Side-chain swaps in a nanobody against a Paenibacillus sulfurtransferase

We begin with a nanobody of 116 residues that has no settled way of sitting on its target, a rhodanese-related sulfurtransferase from Paenibacillus. The structures are computer models, and every effect on binding is predicted from their interfaces, not measured.

The target sequence, possibly just one domain of the protein: MFFAYMIAAMLLVYAYRRWVPIHGLKLMKCSELTQAKKDHPNLKVLDVRDVSEYTACHLKESVNISLGRLPFVWDKELSTEDEVIIVTPNRSEGLLAARKLKKVGFKSLFYLTDDCHSCTSSR

The starting nanobody: EVQLVESGGGLVQAGGSLRLFCAASGFTVSDFNVAWLRQAPGKRREWVALILTDGSTEYADSVKDRFTISRDNAKNTVSLQMNSLKPEDTAIYFCARSNDITGPLWGQGTQVTVSS

Co-folded model of the target and the binder:
């Protein structure tokens, strides 16, 4: 009986810790981006890929801070009052970036679920 | 105690070279991403170079091909080799570490002055 209670308590703590970062993260499709920019004047588009990937192709007016740089330099380009859309083709990197930003106080975070850029001419 | 201590700063003439060291105490440097950043008088701190736990590196465009970040695991240090120095490289240089769990830990900084 006590062991079942202890296991249940540990499972609740584990579930809570895993839900908190995801609960704060909203998902967005590429089709919603134009309207989101109209609705959210403080919207920032954050590309967390490395500098070479960003330089080769990126969304117009996006900010590049690679995932490794993010803890060191986020406050140069972002404020915790900003609404931030995180862009990366790697879903795990997107979730990690969201967790890092939420830890420092960002409250309005989005992850772009599809690729908005074709990597042709600059957009 | 857990800390980072920068050294190797000084005065150098334009075109010269300087090597900075970041000594880690209280933790193993290869377990963390380590960055060099700099702050010029009256300016905001800017990122210079990064070495990841897997050894891969990234550089700011302004220093690419002139600066090299490296890690010495035996000495528990990260270094920044700075070549072809310019007056605009004048700043206080800081090292910092972070990983997926912890926020940044910053060193005290070392002054680099490049005279024209």

Residues are numbered sequentially along each chain, not by an antibody convention. Each variant is made from the best design so far, which we call the parent sequence, and compared with it.

1. We put tyrosine in place of the nanobody's Leu50 in CDR2, and of Ala96 and Asp100 in CDR3. The variant is a poorer predicted binder. Large aromatic rings can anchor an interface, but neither this design nor the parent sequence finds a reliable position on the target, so contacts cannot explain the drop.

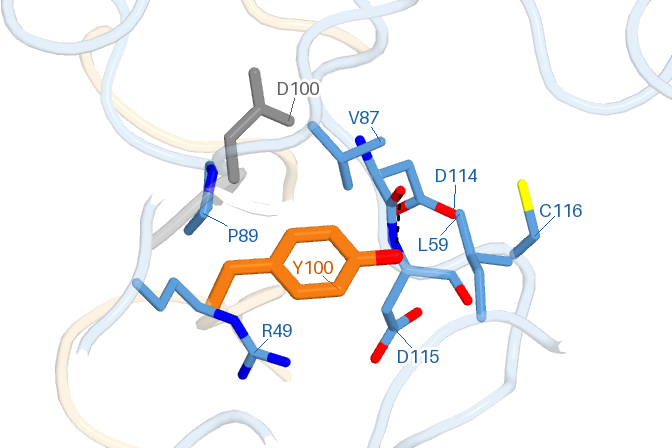
Tyrosine in place of Asp100, with the old binder laid onto the new pose near target Arg49, Pro89 and Asp114; old side chains are gray, new ones orange and target residues blue. Here and below, any dashes link polar atoms that lie close in one sampled model; the discussion ignores those that don't recur across predictions.

2. Next comes aspartate in place of Asn33 in CDR1, with valine in place of Ile101 and alanine in place of Pro104 in CDR3. This too is a poorer predicted binder. It adds a negative charge, trims a hydrophobic side chain and relaxes the backbone, but its placement stays uncertain and we cannot single out a cause.

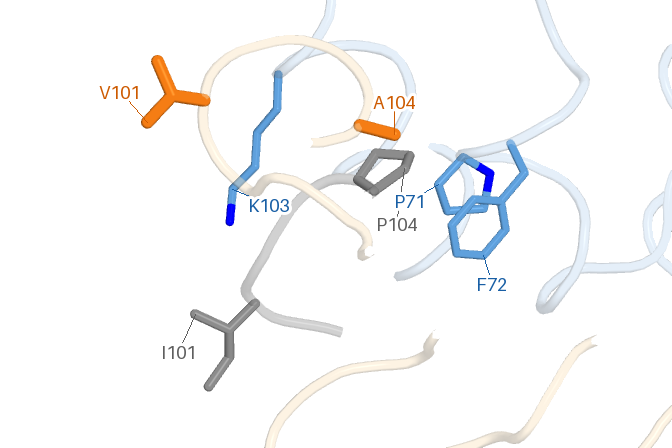
Alanine in place of Pro104 and valine in place of Ile101, with target Pro71, Phe72 and Lys103.

3. Within CDR3, we try valine in place of Ala96, leucine in place of Asn99 and tyrosine in place of Ile101. The result is a poorer predicted binder. The loop carries more hydrophobic bulk, yet there is still no dependable docking to interpret. We keep the starting sequence.

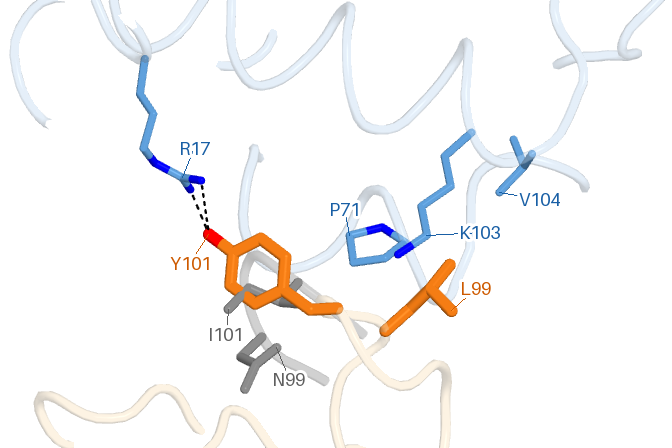
Tyrosine in place of Ile101 and leucine in place of Asn99, with target Arg17, Pro71, Lys103 and Val104.

4. With alanine in place of Ser98 in CDR3, the nanobody is a better predicted binder. It now settles on the target, with the new methyl group against Pro71 and Phe72 in a target helix. Those rings offer a nonpolar surface, and a plausible reading is that serine's hydroxyl would be costly to bury there without a hydrogen-bond partner. This variant becomes the parent sequence.

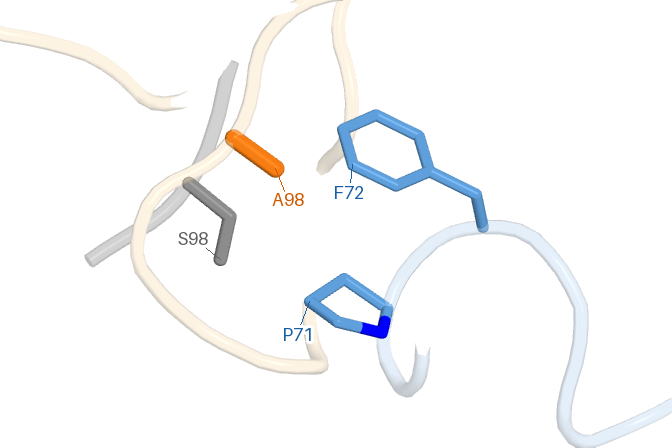
Alanine in place of Ser98, with target Pro71 and Phe72.

5. Leucine in place of Ile101, in CDR3, gives a better predicted binder. The isoleucine already lies in a largely hydrophobic patch formed by the target's Leu70, Trp74, Lys100, Leu101 and Val104. Leucine keeps all of these, reaches target Pro71 as well, and makes a hydrogen bond from its backbone to target Trp74. The two side chains are isomers, so the gain probably comes from shape: branching farther from the backbone seems to let the residue seat more fully. We carry this swap forward.

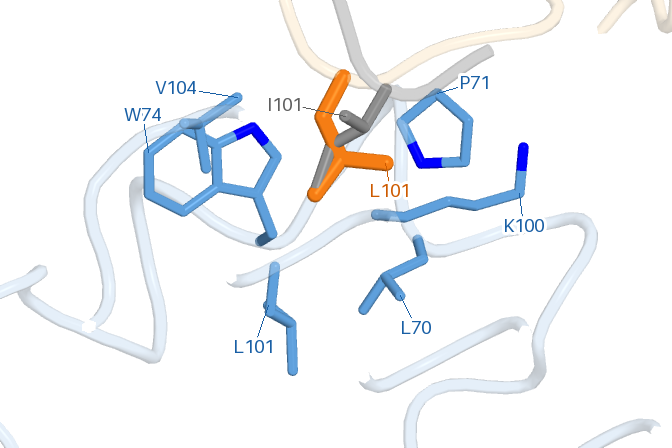
Leucine in place of Ile101, with target Leu70, Pro71, Trp74, Lys100, Leu101 and Val104.

6. In CDR2 we put alanine in place of Leu50, and the variant is a far poorer predicted binder. The leucine rests against target Gly68 and Arg69, whereas with alanine the nanobody no longer docks convincingly. Glycine leaves the target's backbone open to close approach, and a methyl group is presumably too short to cover it.

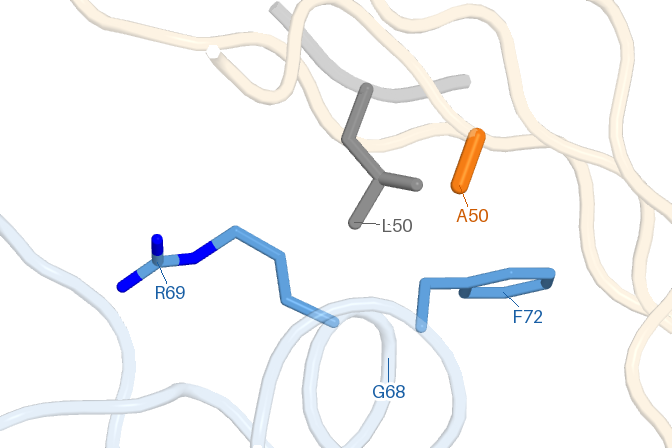
Alanine in place of Leu50, with target Gly68, Arg69 and Phe72.

7. Now take leucine in place of Ala98 in CDR3. This is a much poorer predicted binder. In the parent sequence the alanine sits against target Phe72, and with leucine the binding position becomes uncertain. Both residues are nonpolar, which suggests that the space beside the ring is too small for the larger one.

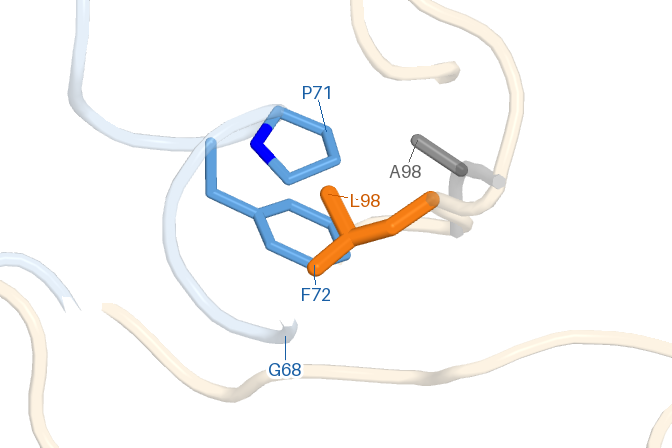
Leucine in place of Ala98, with the variant laid onto the earlier design's pose beside target Gly68, Pro71 and Phe72.

8. Here we combine arginine in place of Asn33 in CDR1 with lysine in place of Arg97 and glutamate in place of Asp100 in CDR3. A far poorer predicted binder results. In the parent sequence, Asn33 lies against target Phe72, Arg97 grazes the same ring, and Asp100 lightly meets target Pro71 and Lys100. The variant has no reliable placement. The CDR3 swaps preserve charge, so one suspect is the long, charged arginine introduced beside Phe72, but nothing isolates it.

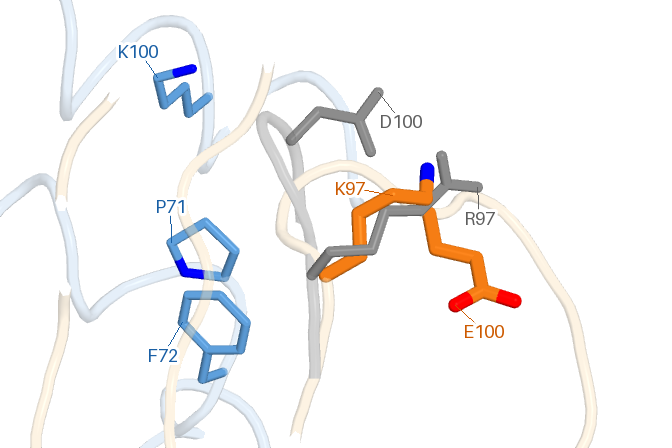
Glutamate in place of Asp100 and lysine in place of Arg97, with the variant laid onto the earlier design's pose beside target Pro71, Phe72 and Lys100.

9. Serine in place of Thr102, in CDR3, makes an equally good predicted binder, or nearly so. Either residue only brushes target Val104, so threonine's extra methyl appears to contribute little at this edge of the interface. We keep the threonine.

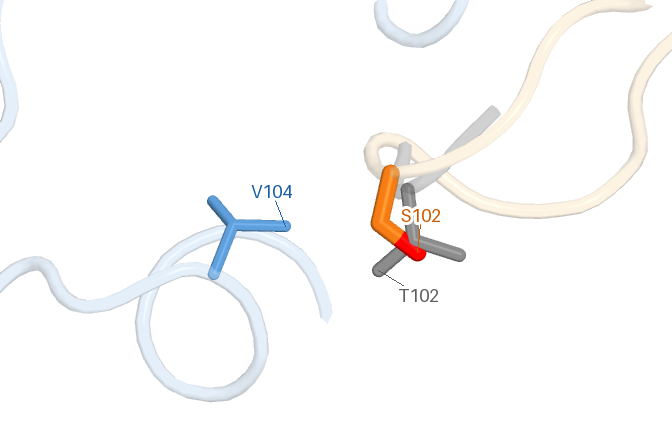
Serine in place of Thr102, with target Val104.

10. Tyrosine in place of Ala96 returns, this time alone, and the variant is a much poorer predicted binder. This CDR3 alanine nestles against target Phe72, and the tyrosine version loses its defined position on the target. We might imagine the aromatic rings stacking, but more likely the tyrosine takes up room that Phe72 needs.

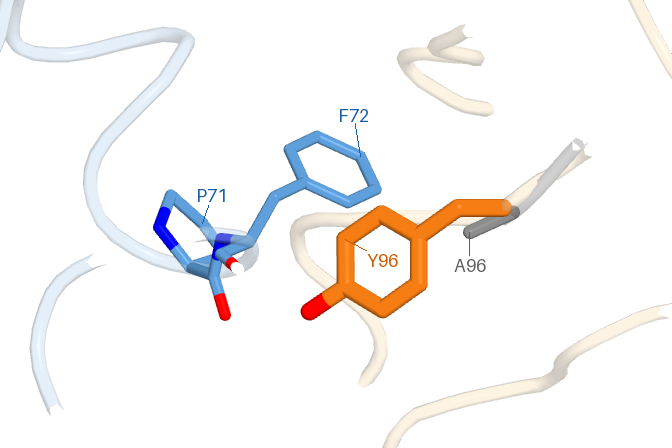
Tyrosine in place of Ala96, with the variant laid onto the earlier design's pose beside target Pro71 and Phe72.

11. With arginine in place of Ser56 in CDR2, the nanobody is neither a better nor a poorer predicted binder to any clear degree. Neither side chain keeps a lasting contact with the target, so the added charge seems to have no partner. The parent sequence stands.

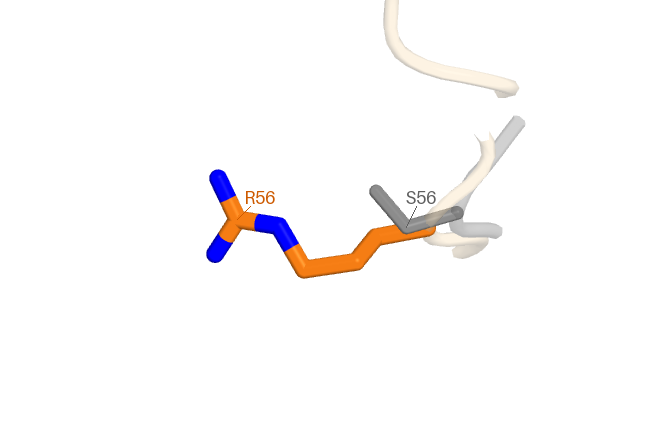
Arginine in place of Ser56, with no target residue close enough to draw.

12. We try glycine in place of Ala98 in CDR3, and get a far poorer predicted binder. The methyl group that meets target Phe72 is gone, and so is any trustworthy docking. Glycine also loosens the backbone. In this parent sequence, either the lost packing or the added flexibility could account for the drop.

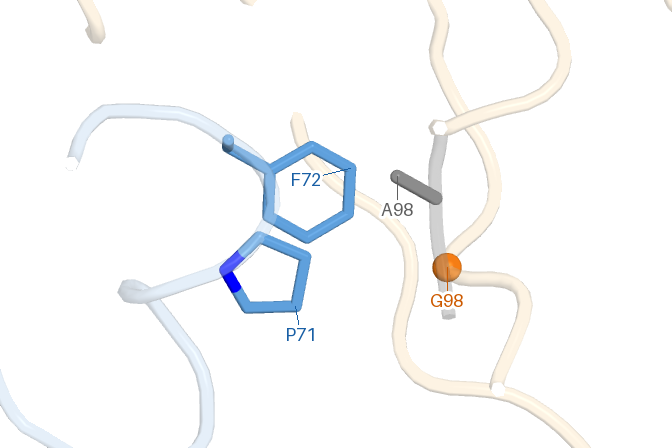
Glycine in place of Ala98, with target Pro71 and Phe72.

13. Methionine in place of Leu50, in CDR2, is a poorer predicted binder. It keeps leucine's contacts with target Gly68 and Arg69 and extends to target Phe72, so the contacts alone do not explain the loss. Perhaps branched leucine fills the space more snugly than a flexible, unbranched chain. Leucine stays.

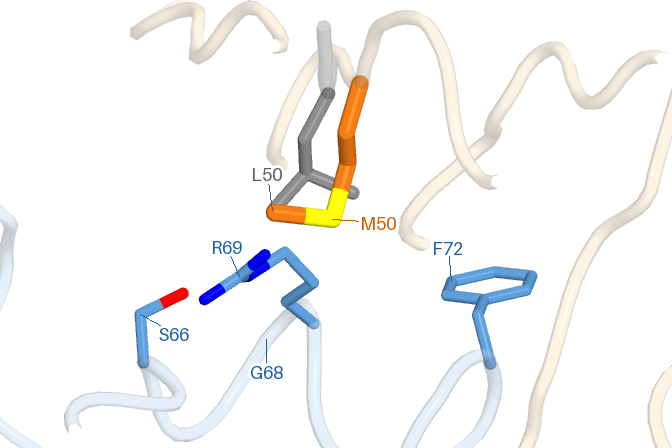
Methionine in place of Leu50, with target Ser66, Gly68, Arg69 and Phe72.

14. In CDR3 we combine glycine in place of Ala98, aspartate in place of Gly103 and valine in place of Pro104. The variant is a better predicted binder. Gly98 only skims target Pro71 and Phe72, but the nanobody's Val104 presses against both, where its proline hardly reached them. Framework Trp106 also comes to rest on Phe72. Asp103, like the glycine before it, has no lasting target contact, and the nanobody's Leu101 gives up its backbone hydrogen bond to target Trp74.

Glycine at 98 was very costly alone, so its neighbours evidently matter. Valine may supply the packing that alanine provided, though we cannot separate its effect from the aspartate's. All three swaps enter the parent sequence.

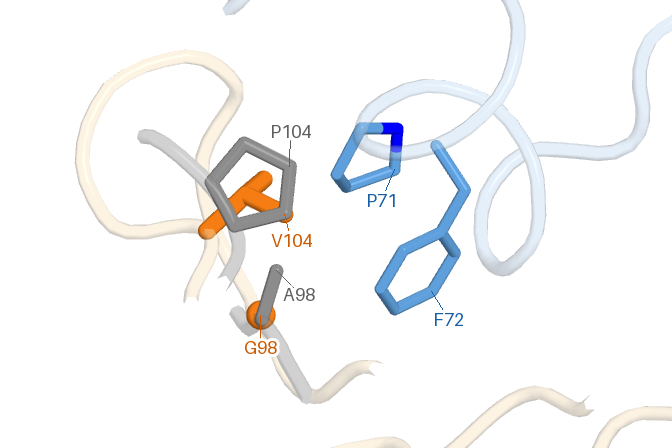
Valine in place of Pro104 and glycine in place of Ala98, with target Pro71 and Phe72.

15. Isoleucine in place of Gly98, in CDR3, yields a far poorer predicted binder. Glycine's light contact with target Pro71 and Phe72 might suggest a gap to fill, but with isoleucine the nanobody finds no secure seat. As with leucine earlier, the side chain is probably too large.

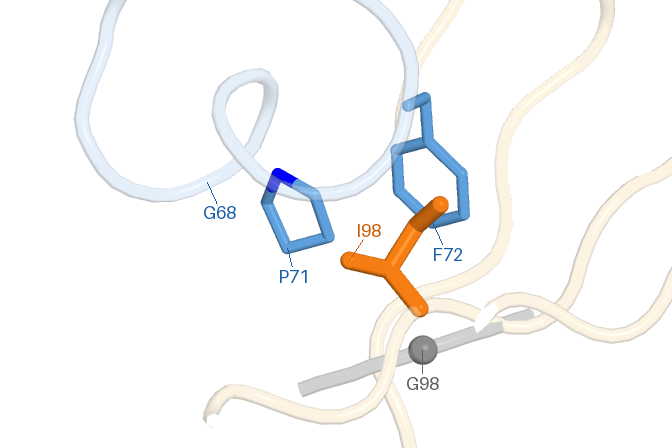
Isoleucine in place of Gly98, with the variant laid onto the earlier design's pose beside target Gly68, Pro71 and Phe72.

16. We revisit arginine in place of Ser56 in the current parent sequence, and it is about as good a predicted binder. Again, neither residue at this CDR2 position holds on to the target. The nanobody's Glu58 loses its packing against target Val51, with no evident cost. We keep the serine.

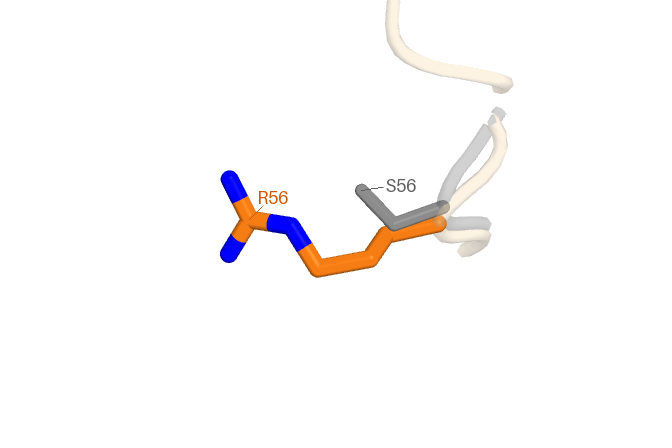
Arginine in place of Ser56, with no target residue within drawing range.

17. We put glycine in place of Leu50 and isoleucine in place of Leu52 in CDR2, with leucine in place of Gly98 in CDR3. This variant is a much poorer predicted binder. Beforehand, Leu50 covers target Gly68, Leu52 just reaches it, and Gly98 skirts target Pro71 and Phe72. Afterwards there is no credible docking. Shrinking position 50 and enlarging position 98 each hurt on their own earlier, so both are likely causes, while the effect at 52 is unknown.

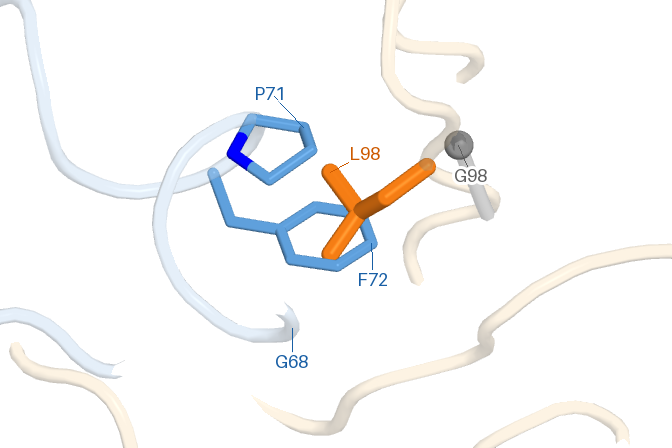
Leucine in place of Gly98, with the variant laid onto the earlier design's pose beside target Gly68, Pro71 and Phe72.

The best design overall is variant 14, a far better predicted binder than the start, with an interface modelled at moderate confidence. It has glycine in place of Ser98, leucine in place of Ile101, aspartate in place of Gly103 and valine in place of Pro104, all in CDR3.

Its sequence: EVQLVESGGGLVQAGGSLRLFCAASGFTVSDFNVAWLRQAPGKRREWVALILTDGSTEYADSVKDRFTISRDNAKNTVSLQMNSLKPEDTAIYFCARGNDLTDVLWGQGTQVTVSS

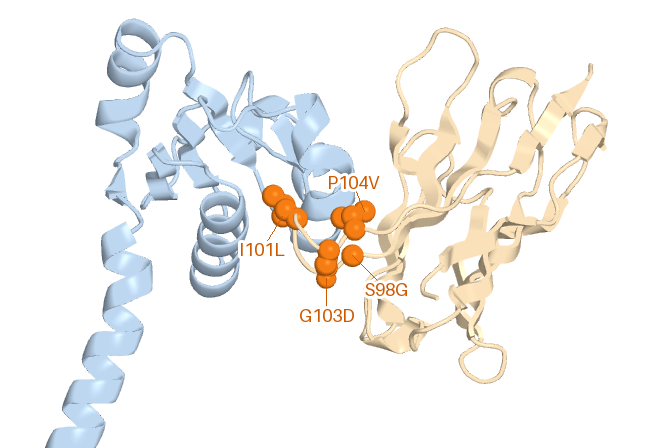
The final complex, with the target pale blue, the nanobody pale orange and the side chains that differ from the start as orange spheres.

So what does this target want from a binder? The predictions favor a close, nonpolar fit around its Phe72, supplied here by the nanobody's Ala35, Leu37, Ala96, Val104 and Trp106. They favor leucine at nanobody position 101, reaching into the patch around target Leu70, Pro71 and Trp74, and leucine at 50, covering target Gly68. Position 98 does best small: alanine, or glycine when accompanied by the nanobody's Asp103 and Val104.

Polar contacts surround this core in the model, though no variant tests them singly. The nanobody's Glu58 forms a salt bridge with target Arg69 and hydrogen bonds to target Ser66 and the backbone of Val51, while its Trp47 lies against target Val51 and Arg69. Its Asp100 pairs with target Lys100 and Lys103, so acidic side chains seem suited to both basic patches. Nanobody Arg44 and Asp61 add hydrogen bonds to the target's Lys76 backbone and Thr55, respectively.

The predictions argue against bulk at nanobody positions 96 and 98, against shortening Leu50 or replacing it with methionine, and against glycine at 98 on its own. The swaps tried at 56 and 102 make little difference. Above all, they favor side chains sized to leave room for the target's Pro71 and Phe72 while still enclosing them.